Biochemist: The target is an RRM domain-containing protein from Meloidogyne, possibly just one domain of it: MVTPGRIIFIGNIPYNTSRKELADVCANYGTVVDVRIVPSLPDSDRPTVGFAEFQDQKGAENAIRNMNDFDMNGHLLIVKRIGN

The starting minibinder is: MKKKIEEILREMGFNDFEVEREEGLGPYYIIYSVPLNKNIPDKEKERFKNELAKAIKKKGKIKLPVNVTMFPKSESPSHPGPILIIVIPKPPQ

This is the structural model for those sequences.
Amino acid sequence: MVTPGRIIFIGNIPYNTSRKELADVCANYGTVVDVRIVPSLPDSDRPTVGFAEFQDQKGAENAIRNMNDFDMNGHLLIVKRIGN
Amino acid sequence: MKKKIEEILREMGFNDFEVEREEGLGPYYIIYSVPLNKNIPDKEKERFKNELAKAIKKKGKIKLPVNVTMFPKSESPSHPGPILIIVIPKPPQ
């Protein structure tokens, strides 16, 4: 049964990372359709989270396997499937 | 909170969906994903996201901003509408 979509969760994203920066990292794993970053909370240093939509499921699965622990400006990214 | 989100979505006209809490995504946010069974017109998407976020804040008594992110459709035939991703910040510590 195939339920995984083209969308991944990306956690531990550094402060002030732009959509373009995140999209460029994701592009190493597949064709990126869209990237969203959750806006930072006021008065918070917490790392942020985001989501990426790939053109197909293969790109998303590649990122889940291989982009996890990617070092982005000193932060190791957390990459997980959305829609388990 | 899952049940509260379900109640809100049913009031907004959705059925045949499952709200999933996403696990293992770090300590700062509670995250739900919701594939929906009908589309939301592009011109209504911003209003829908704002109404959903406001309703979640009210029903959950949440003081911090709630984010609703929407991707336009699922690959699943049973959920042809958008996939909602709801991000609820845990209180600051």

Where do they meet?

Structural biologist: Mainly on the target's sheet, where hydrophobic Ile7, Phe9, Val38 and Phe51 lie near Arg36 and Lys80. Target loops add Arg6, Leu41, Arg46 and Ile82. All structures and outcomes here are computed, and no affinity is measured. Each round is compared with the template, the best design so far.

Biochemist: The opening replacement is Thr69Phe, in the binder's third strand, where threonine rests against target Arg36. What happens?

Structural biologist: Predicted binding is improved, and this becomes the template. Phenylalanine keeps Arg36 and reaches target Val38 and Phe51, probably covering hydrophobic surface that threonine is too short to bury.

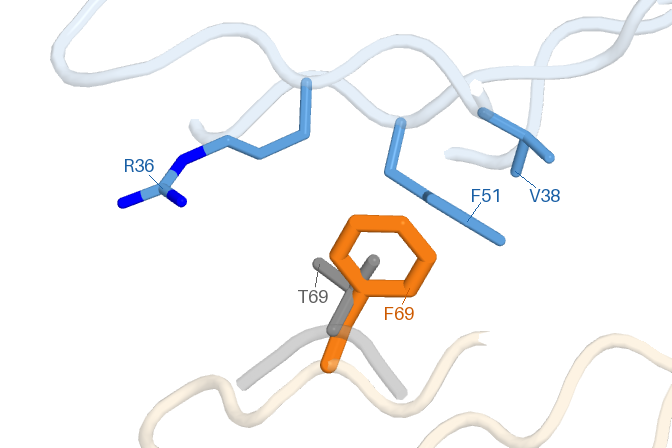
Thr69Phe beside target Arg36, Val38 and Phe51, with the old side chain gray, the new one orange and target residues blue. Dashes in these pictures mark polar contacts in a single prediction; a bond that most other predictions lack is treated as absent in the text.

Biochemist: What about the loop replacements Gly26Asp, Glu75Pro and Ser76Asn? Gly26 grazes target Ile78, Glu75 forms a salt bridge with target Arg6, and Ser76 has no steady partner.

Structural biologist: They are predicted to be tolerated, so the template stays. Asp26 meets target Phe9, Pro75 only brushes Arg6, and Asn76 remains free. The salt bridge seems dispensable.

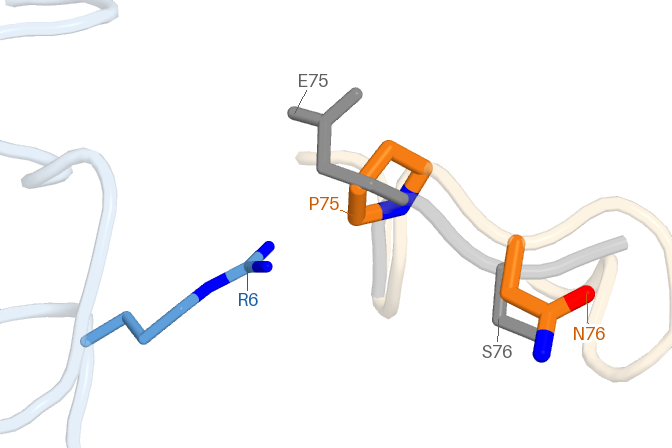
Glu75Pro and Ser76Asn near target Arg6, with the old binder laid onto the new pose.

Biochemist: Next come Glu22Asp, Leu25Ala and Tyr29Ala. Glu22 hydrogen-bonds to target Gly83's backbone, Leu25 lies against target Phe9 and Lys80, and Tyr29, in the second strand, against target Arg46, Thr48 and Val49.

Structural biologist: Predicted affinity decreases. Asp22 keeps the hydrogen bond, but Ala25 retains only Phe9 and Ala29 loses its partners. Binder Pro89 also leaves target Leu41. Reduced packing is a plausible cause, though no single replacement can be blamed.

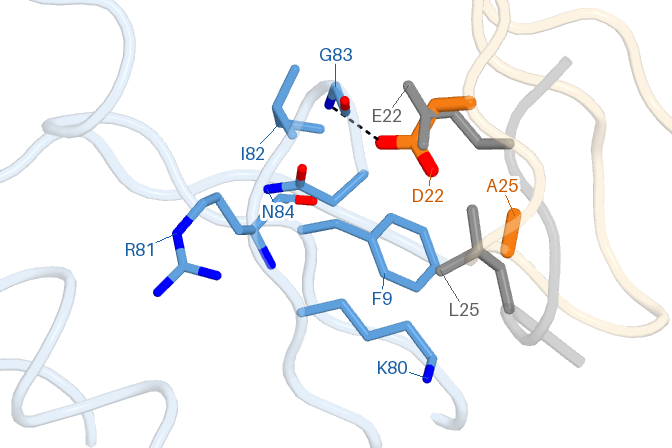
Glu22Asp and Leu25Ala near target Phe9, Lys80 and Gly83.

Biochemist: And Tyr28His? This loop tyrosine lies against target Arg46 and Pro47, with a backbone hydrogen bond to Arg46.

Structural biologist: Predicted binding is unchanged. Histidine loses the bond but touches both residues, so a smaller ring apparently suffices.

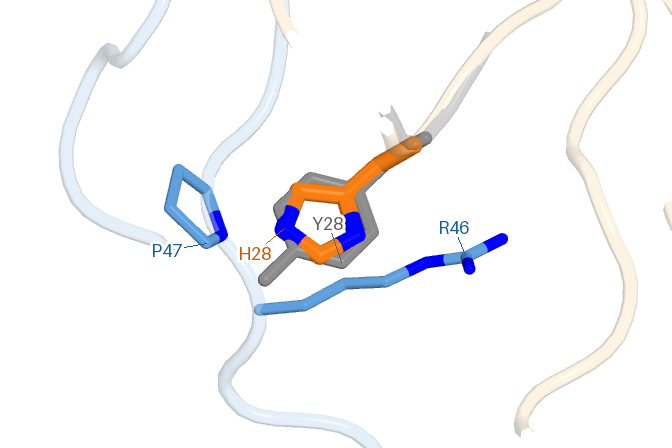
Tyr28His beside target Arg46 and Pro47.

Biochemist: How do Leu25Trp, Pro72Ile and Lys73Pro fare? Leu25 covers target Phe9 and Lys80, Pro72 skims target Arg6, Ile7 and Glu53, and Lys73 skims target Thr3 and Pro4.

Structural biologist: The combination is predicted to be damaging. Tryptophan adds target Ile10 and Gly11, but positions 72 and 73 lose touch, and binder Pro89 leaves target Leu41. The bulky ring or the relocated proline may shift the fit.

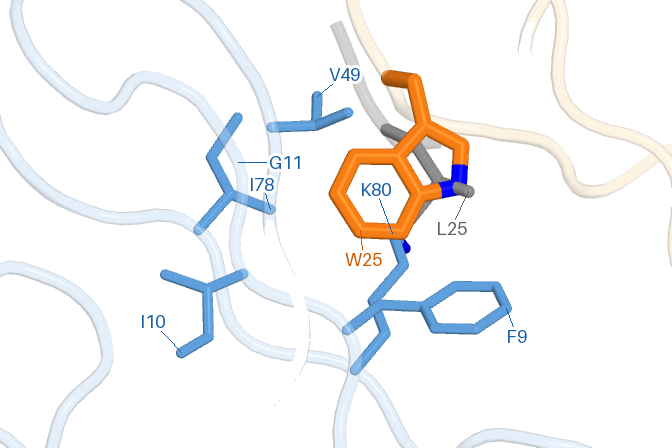
Leu25Trp among target Phe9, Ile10, Gly11 and Lys80.

Biochemist: Take Leu25Met, Phe71Asn and Ile85Thr. Besides Leu25 on target Phe9 and Lys80, that involves two strand residues: Phe71 on target Ile7, Phe51 and Glu53, and Ile85 on Phe51.

Structural biologist: Predicted binding is sharply reduced. Met25 and Thr85 keep the old partners. Asn71 touches target Ile7 and Ile82 and hydrogen-bonds to Arg36, but gives up Phe51 and Glu53. Binder Pro89 again leaves target Leu41. Smaller, polar side chains probably cover the hydrophobic sheet poorly, though their effects aren't separated.

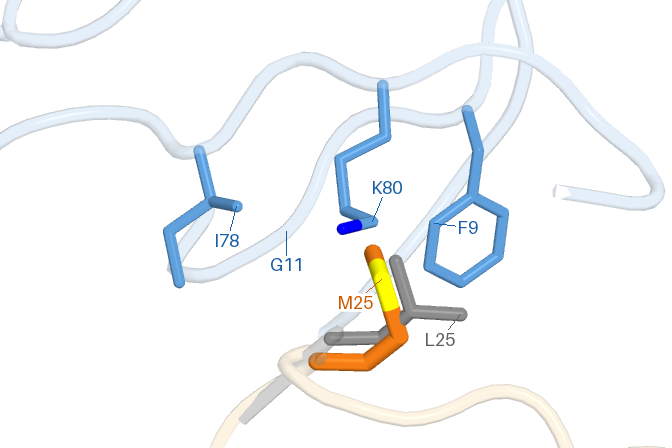
Leu25Met beside target Phe9 and Lys80.

Biochemist: What does Ile85Tyr do at that same contact with target Phe51?

Structural biologist: It is predicted to be tolerated. Tyrosine keeps Phe51, adds target Ile82 and hydrogen-bonds to target Gly83's backbone. There is evidently room for a ring, but the added contacts bring no clear gain.

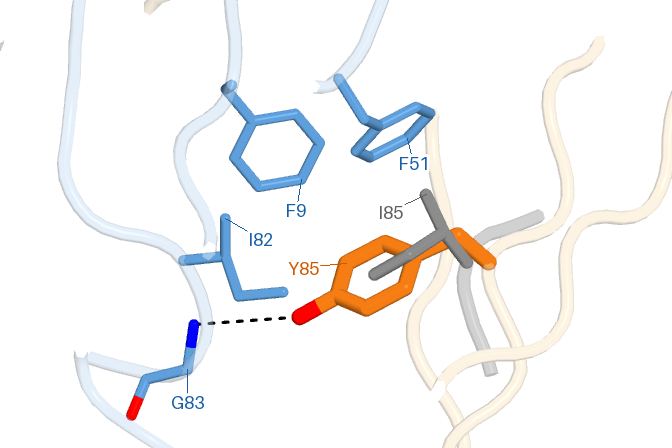
Ile85Tyr near target Phe51, Ile82 and Gly83.

Biochemist: And Glu75Leu, at the salt bridge with target Arg6?

Structural biologist: Predicted affinity holds steady. Leucine hardly reaches Arg6, which again suggests that this charge pair contributes little, perhaps because water competes for both partners.

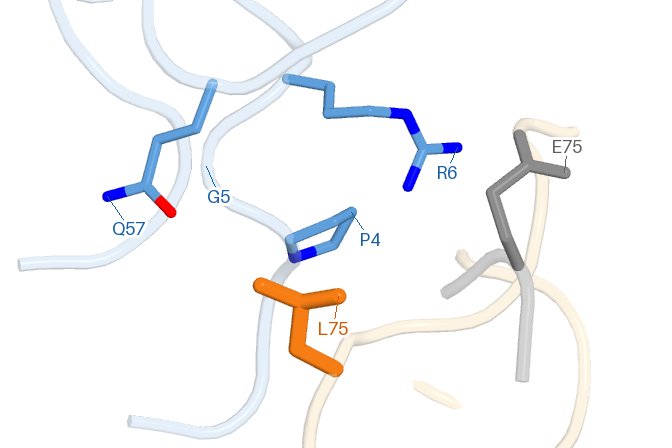
Glu75Leu near target Arg6, with the old binder laid onto the new pose.

Biochemist: Now Leu25Asn, Tyr28His and Pro65Ala, all in loops. The originals touch target Phe9 and Lys80, Arg46 and Pro47, and Leu41, respectively.

Structural biologist: Together they are predicted to be damaging. Asn25 keeps only Phe9, His28 hydrogen-bonds to Arg46 but leaves Pro47, and Ala65 loses Leu41. Since Tyr28His alone is tolerated, suspicion falls on the other replacements or the combination.

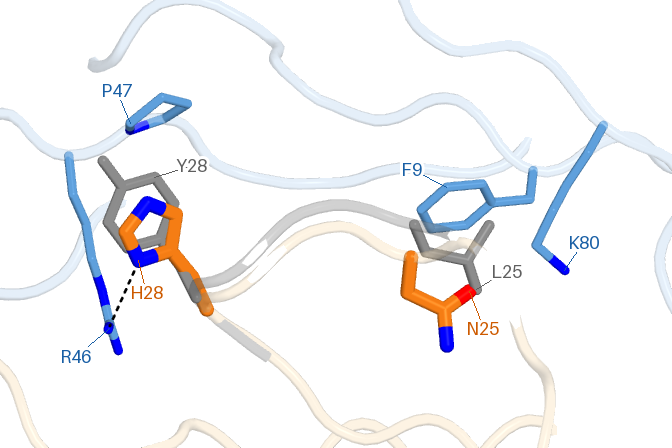
Leu25Asn and Tyr28His with target Phe9, Arg46, Pro47 and Lys80.

Biochemist: Does Glu23Asp matter? The template's loop residue Glu23 makes a backbone hydrogen bond to target Lys80.

Structural biologist: Predicted binding stays level. Aspartate keeps that bond, as expected when the main chain supplies it.

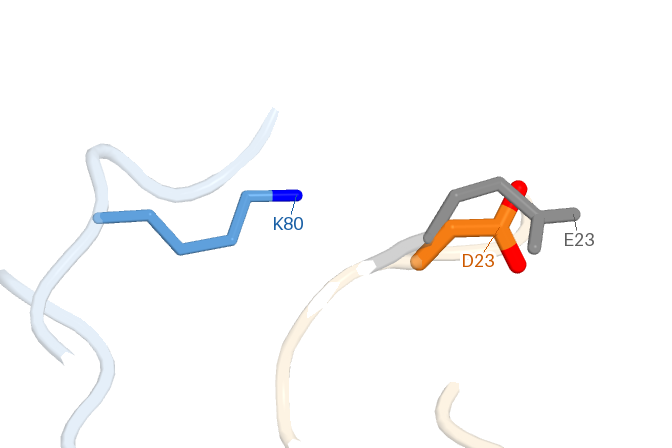
Glu23Asp beside target Lys80.

Biochemist: What about Leu25Gln by itself, where leucine spans target Phe9 and Lys80?

Structural biologist: It is predicted to be tolerated. Glutamine keeps Phe9 and loses Lys80. So losing that Lys80 contact probably doesn't, by itself, explain the setbacks in the rounds with alanine and asparagine.

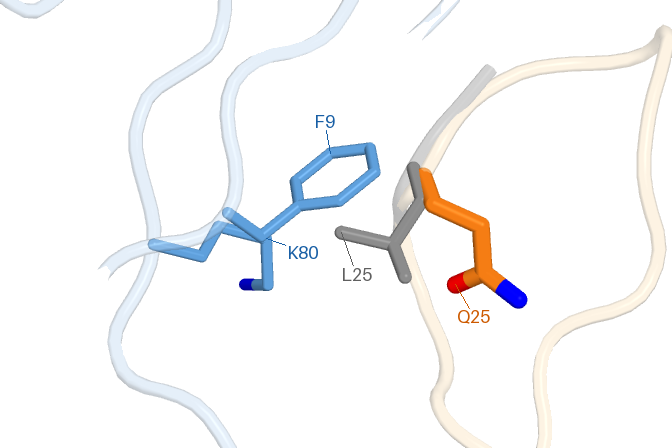
Leu25Gln near target Phe9 and Lys80.

Biochemist: Consider Ile31Phe, Pro35Thr and Glu75Pro. In the second strand, Ile31 touches target Phe9 and Val49 and Pro35 grazes target Met1. Glu75 pairs with target Arg6.

Structural biologist: Predicted affinity increases, and all three enter the template. Phe31 trades Val49 for target Phe51 and Ile82 while keeping Phe9. Thr35 has no steady partner, and Pro75 rests on Arg6. Binder Glu22 and Leu25 also pick up Ile82. A ring nestling between the target's aromatics is an attractive explanation, but Phe31 isn't tested alone.

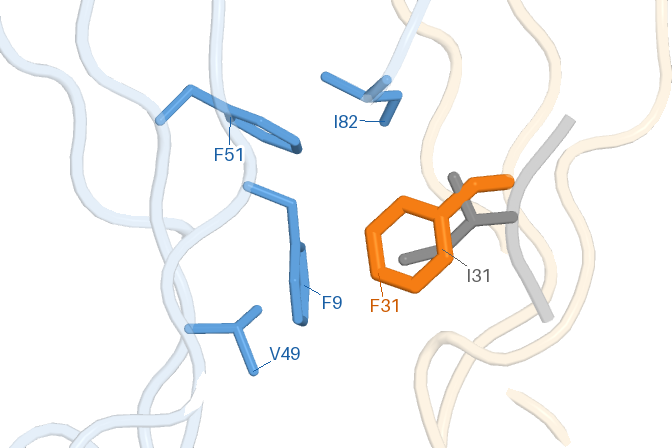
Ile31Phe among target Phe9, Val49, Phe51 and Ile82.

Biochemist: Next door is Tyr32Phe, at a position without steady target contact. Any effect?

Structural biologist: Predicted binding is unchanged. Phenylalanine makes no contact either, so the hydroxyl seems unimportant to the interface.

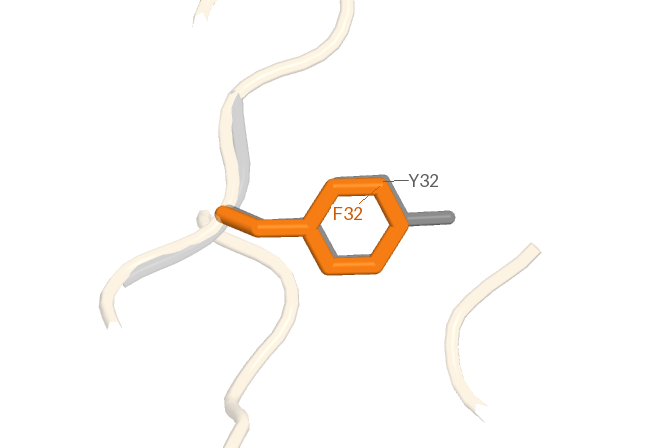
Tyr32Phe, with no target residue close enough to draw.

Biochemist: And Gly26Asp alone? In this template the glycine has no steady partner.

Structural biologist: The replacement is predicted to be tolerated. Aspartate reaches target Phe9 and Val49, and the binder's loop makes backbone hydrogen bonds to target Lys80, while Leu25 leaves target Ile82. Gains and losses may cancel.

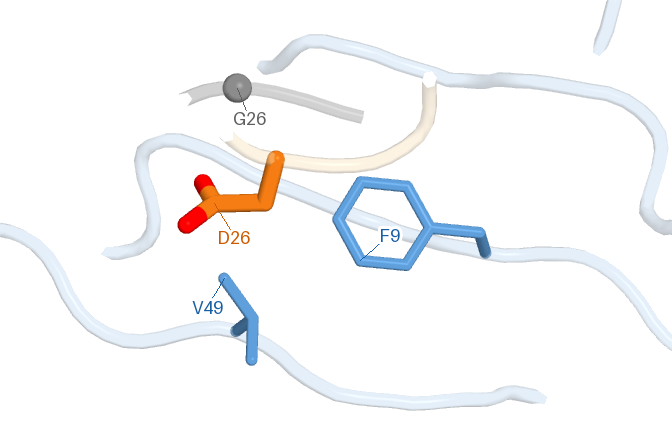
Gly26Asp beside target Phe9 and Val49.

Biochemist: What of Pro82Tyr, in the binder's fourth strand? That proline has no steady target contact.

Structural biologist: It is predicted to be advantageous and joins the template. Tyrosine has no steady partner either, so contacts don't explain the gain. Removing proline restores a backbone NH and might steady the strand carrying binder Ile83, Ile85 and Val87, but that is conjecture.

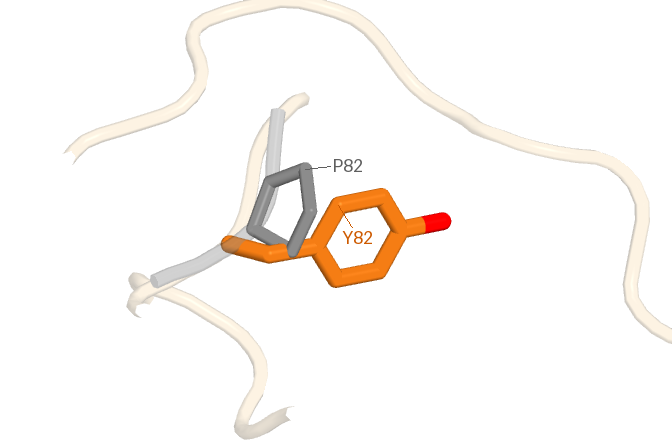
Pro82Tyr, with no target residue within drawing range.

Biochemist: How about Asn67His, where the binder's third strand touches target Pro39?

Structural biologist: Predicted affinity is about the same. Histidine also rests on Pro39, so either polar side chain seems adequate.

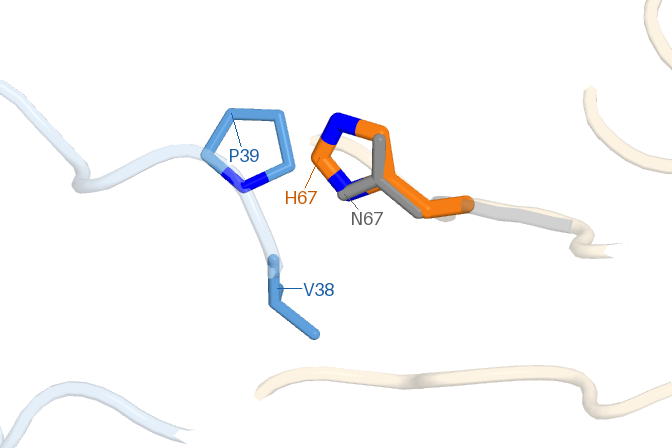
Asn67His near target Val38 and Pro39.

Biochemist: And Lys57Arg, in the binder's second helix, with no steady target partner?

Structural biologist: Predicted binding is unchanged. Arginine preserves the charge and likewise stays clear of the target.

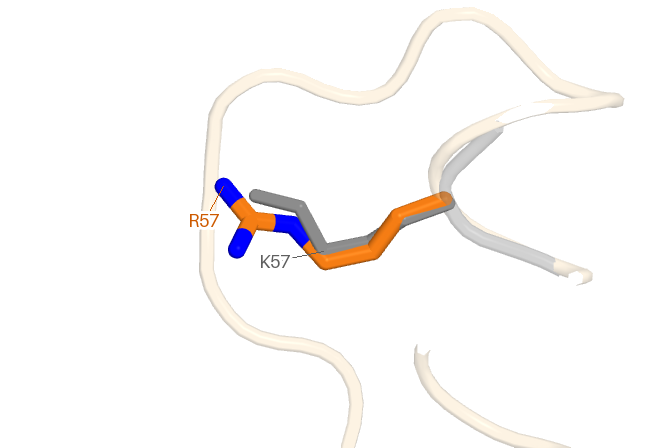
Lys57Arg, with no target residue near enough to show.

Biochemist: Suppose Glu20Lys, Gly26Asp and Asn67His come together. Glu20, in the first strand, and Gly26 lack steady contacts, while Asn67 touches target Pro39.

Structural biologist: The set is predicted to be tolerated, leaving the template as it is. Lys20 hydrogen-bonds to target Gly83's backbone, Asp26 meets target Val49, and His67 keeps Pro39. Binder Phe31 loses target Ile82, perhaps offsetting those additions.

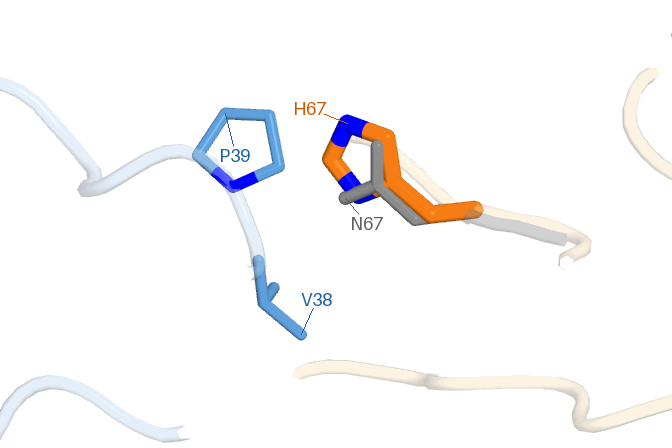
Asn67His beside target Val38 and Pro39.

Biochemist: Then Glu22Arg, Ser33Glu and Phe69Gln. Glu22 touches target Ile82 and bonds to Gly83's backbone, Ser33 grazes that glycine, and Phe69 covers target Arg36, Val38 and Phe51.

Structural biologist: Predicted affinity decreases steeply. Arg22 hydrogen-bonds to target Arg81's backbone, Glu33 to Gly83's, and Gln69 to Arg36. Gln69 keeps Phe51 but loses Val38, while binder Phe31 leaves Phe51 and Ile82. The new bonds apparently cannot make up for lost hydrophobic packing. That fits the gain from Thr69Phe, though the other replacements may contribute.

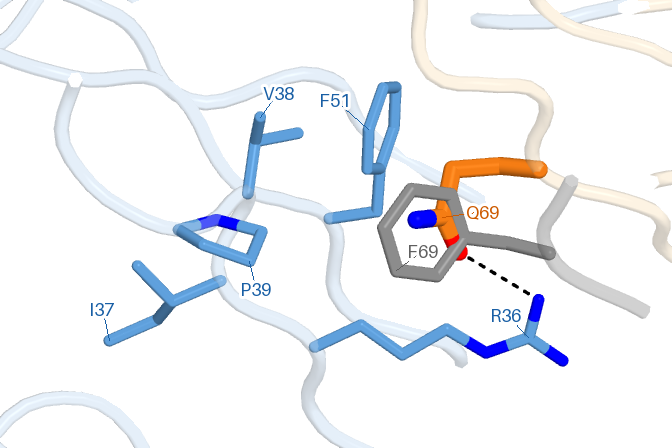
Phe69Gln near target Arg36, Val38 and Phe51.

Biochemist: Which design is best overall?

Structural biologist: The one carrying Ile31Phe, Pro35Thr, Thr69Phe, Glu75Pro and Pro82Tyr. Its predicted binding is greatly improved over the start, with a confidently modelled interface: MKKKIEEILREMGFNDFEVEREEGLGPYYIFYSVTLNKNIPDKEKERFKNELAKAIKKKGKIKLPVNVFMFPKSPSPSHPGYILIIVIPKPPQ

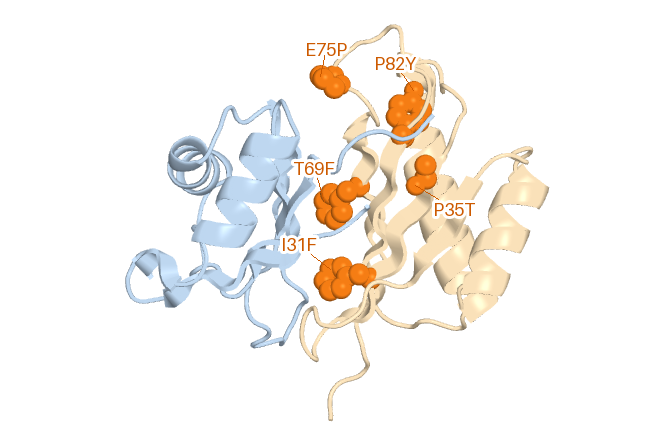
The final complex, with the target pale blue, the binder pale orange and side chains differing from the start as orange spheres.

Biochemist: So what does this target want from a binder?

Structural biologist: The predictions favor hydrophobic cover across its sheet. The clearest case is binder Phe69 over target Arg36, Val38 and Phe51. The favored design also places Phe31 against target Phe9, Phe51 and Ile82, Phe71 and Ile83 against target Ile7, and Ile85 and Val87 against target Phe51. Away from the contacts, tyrosine is preferred to proline at binder position 82.

At the rim, the predictions support keeping binder Tyr29 against target Arg46 and Val49, and Pro65 and Pro89 against target Leu41, although that evidence comes from combined replacements. Binder positions 25, 28, 67 and 75 accept some variation, and the salt bridge to target Arg6 looks optional. The predictions argue against trading hydrophobic side chains at binder positions 69, 71 and 85 for smaller polar ones, even when new hydrogen bonds form.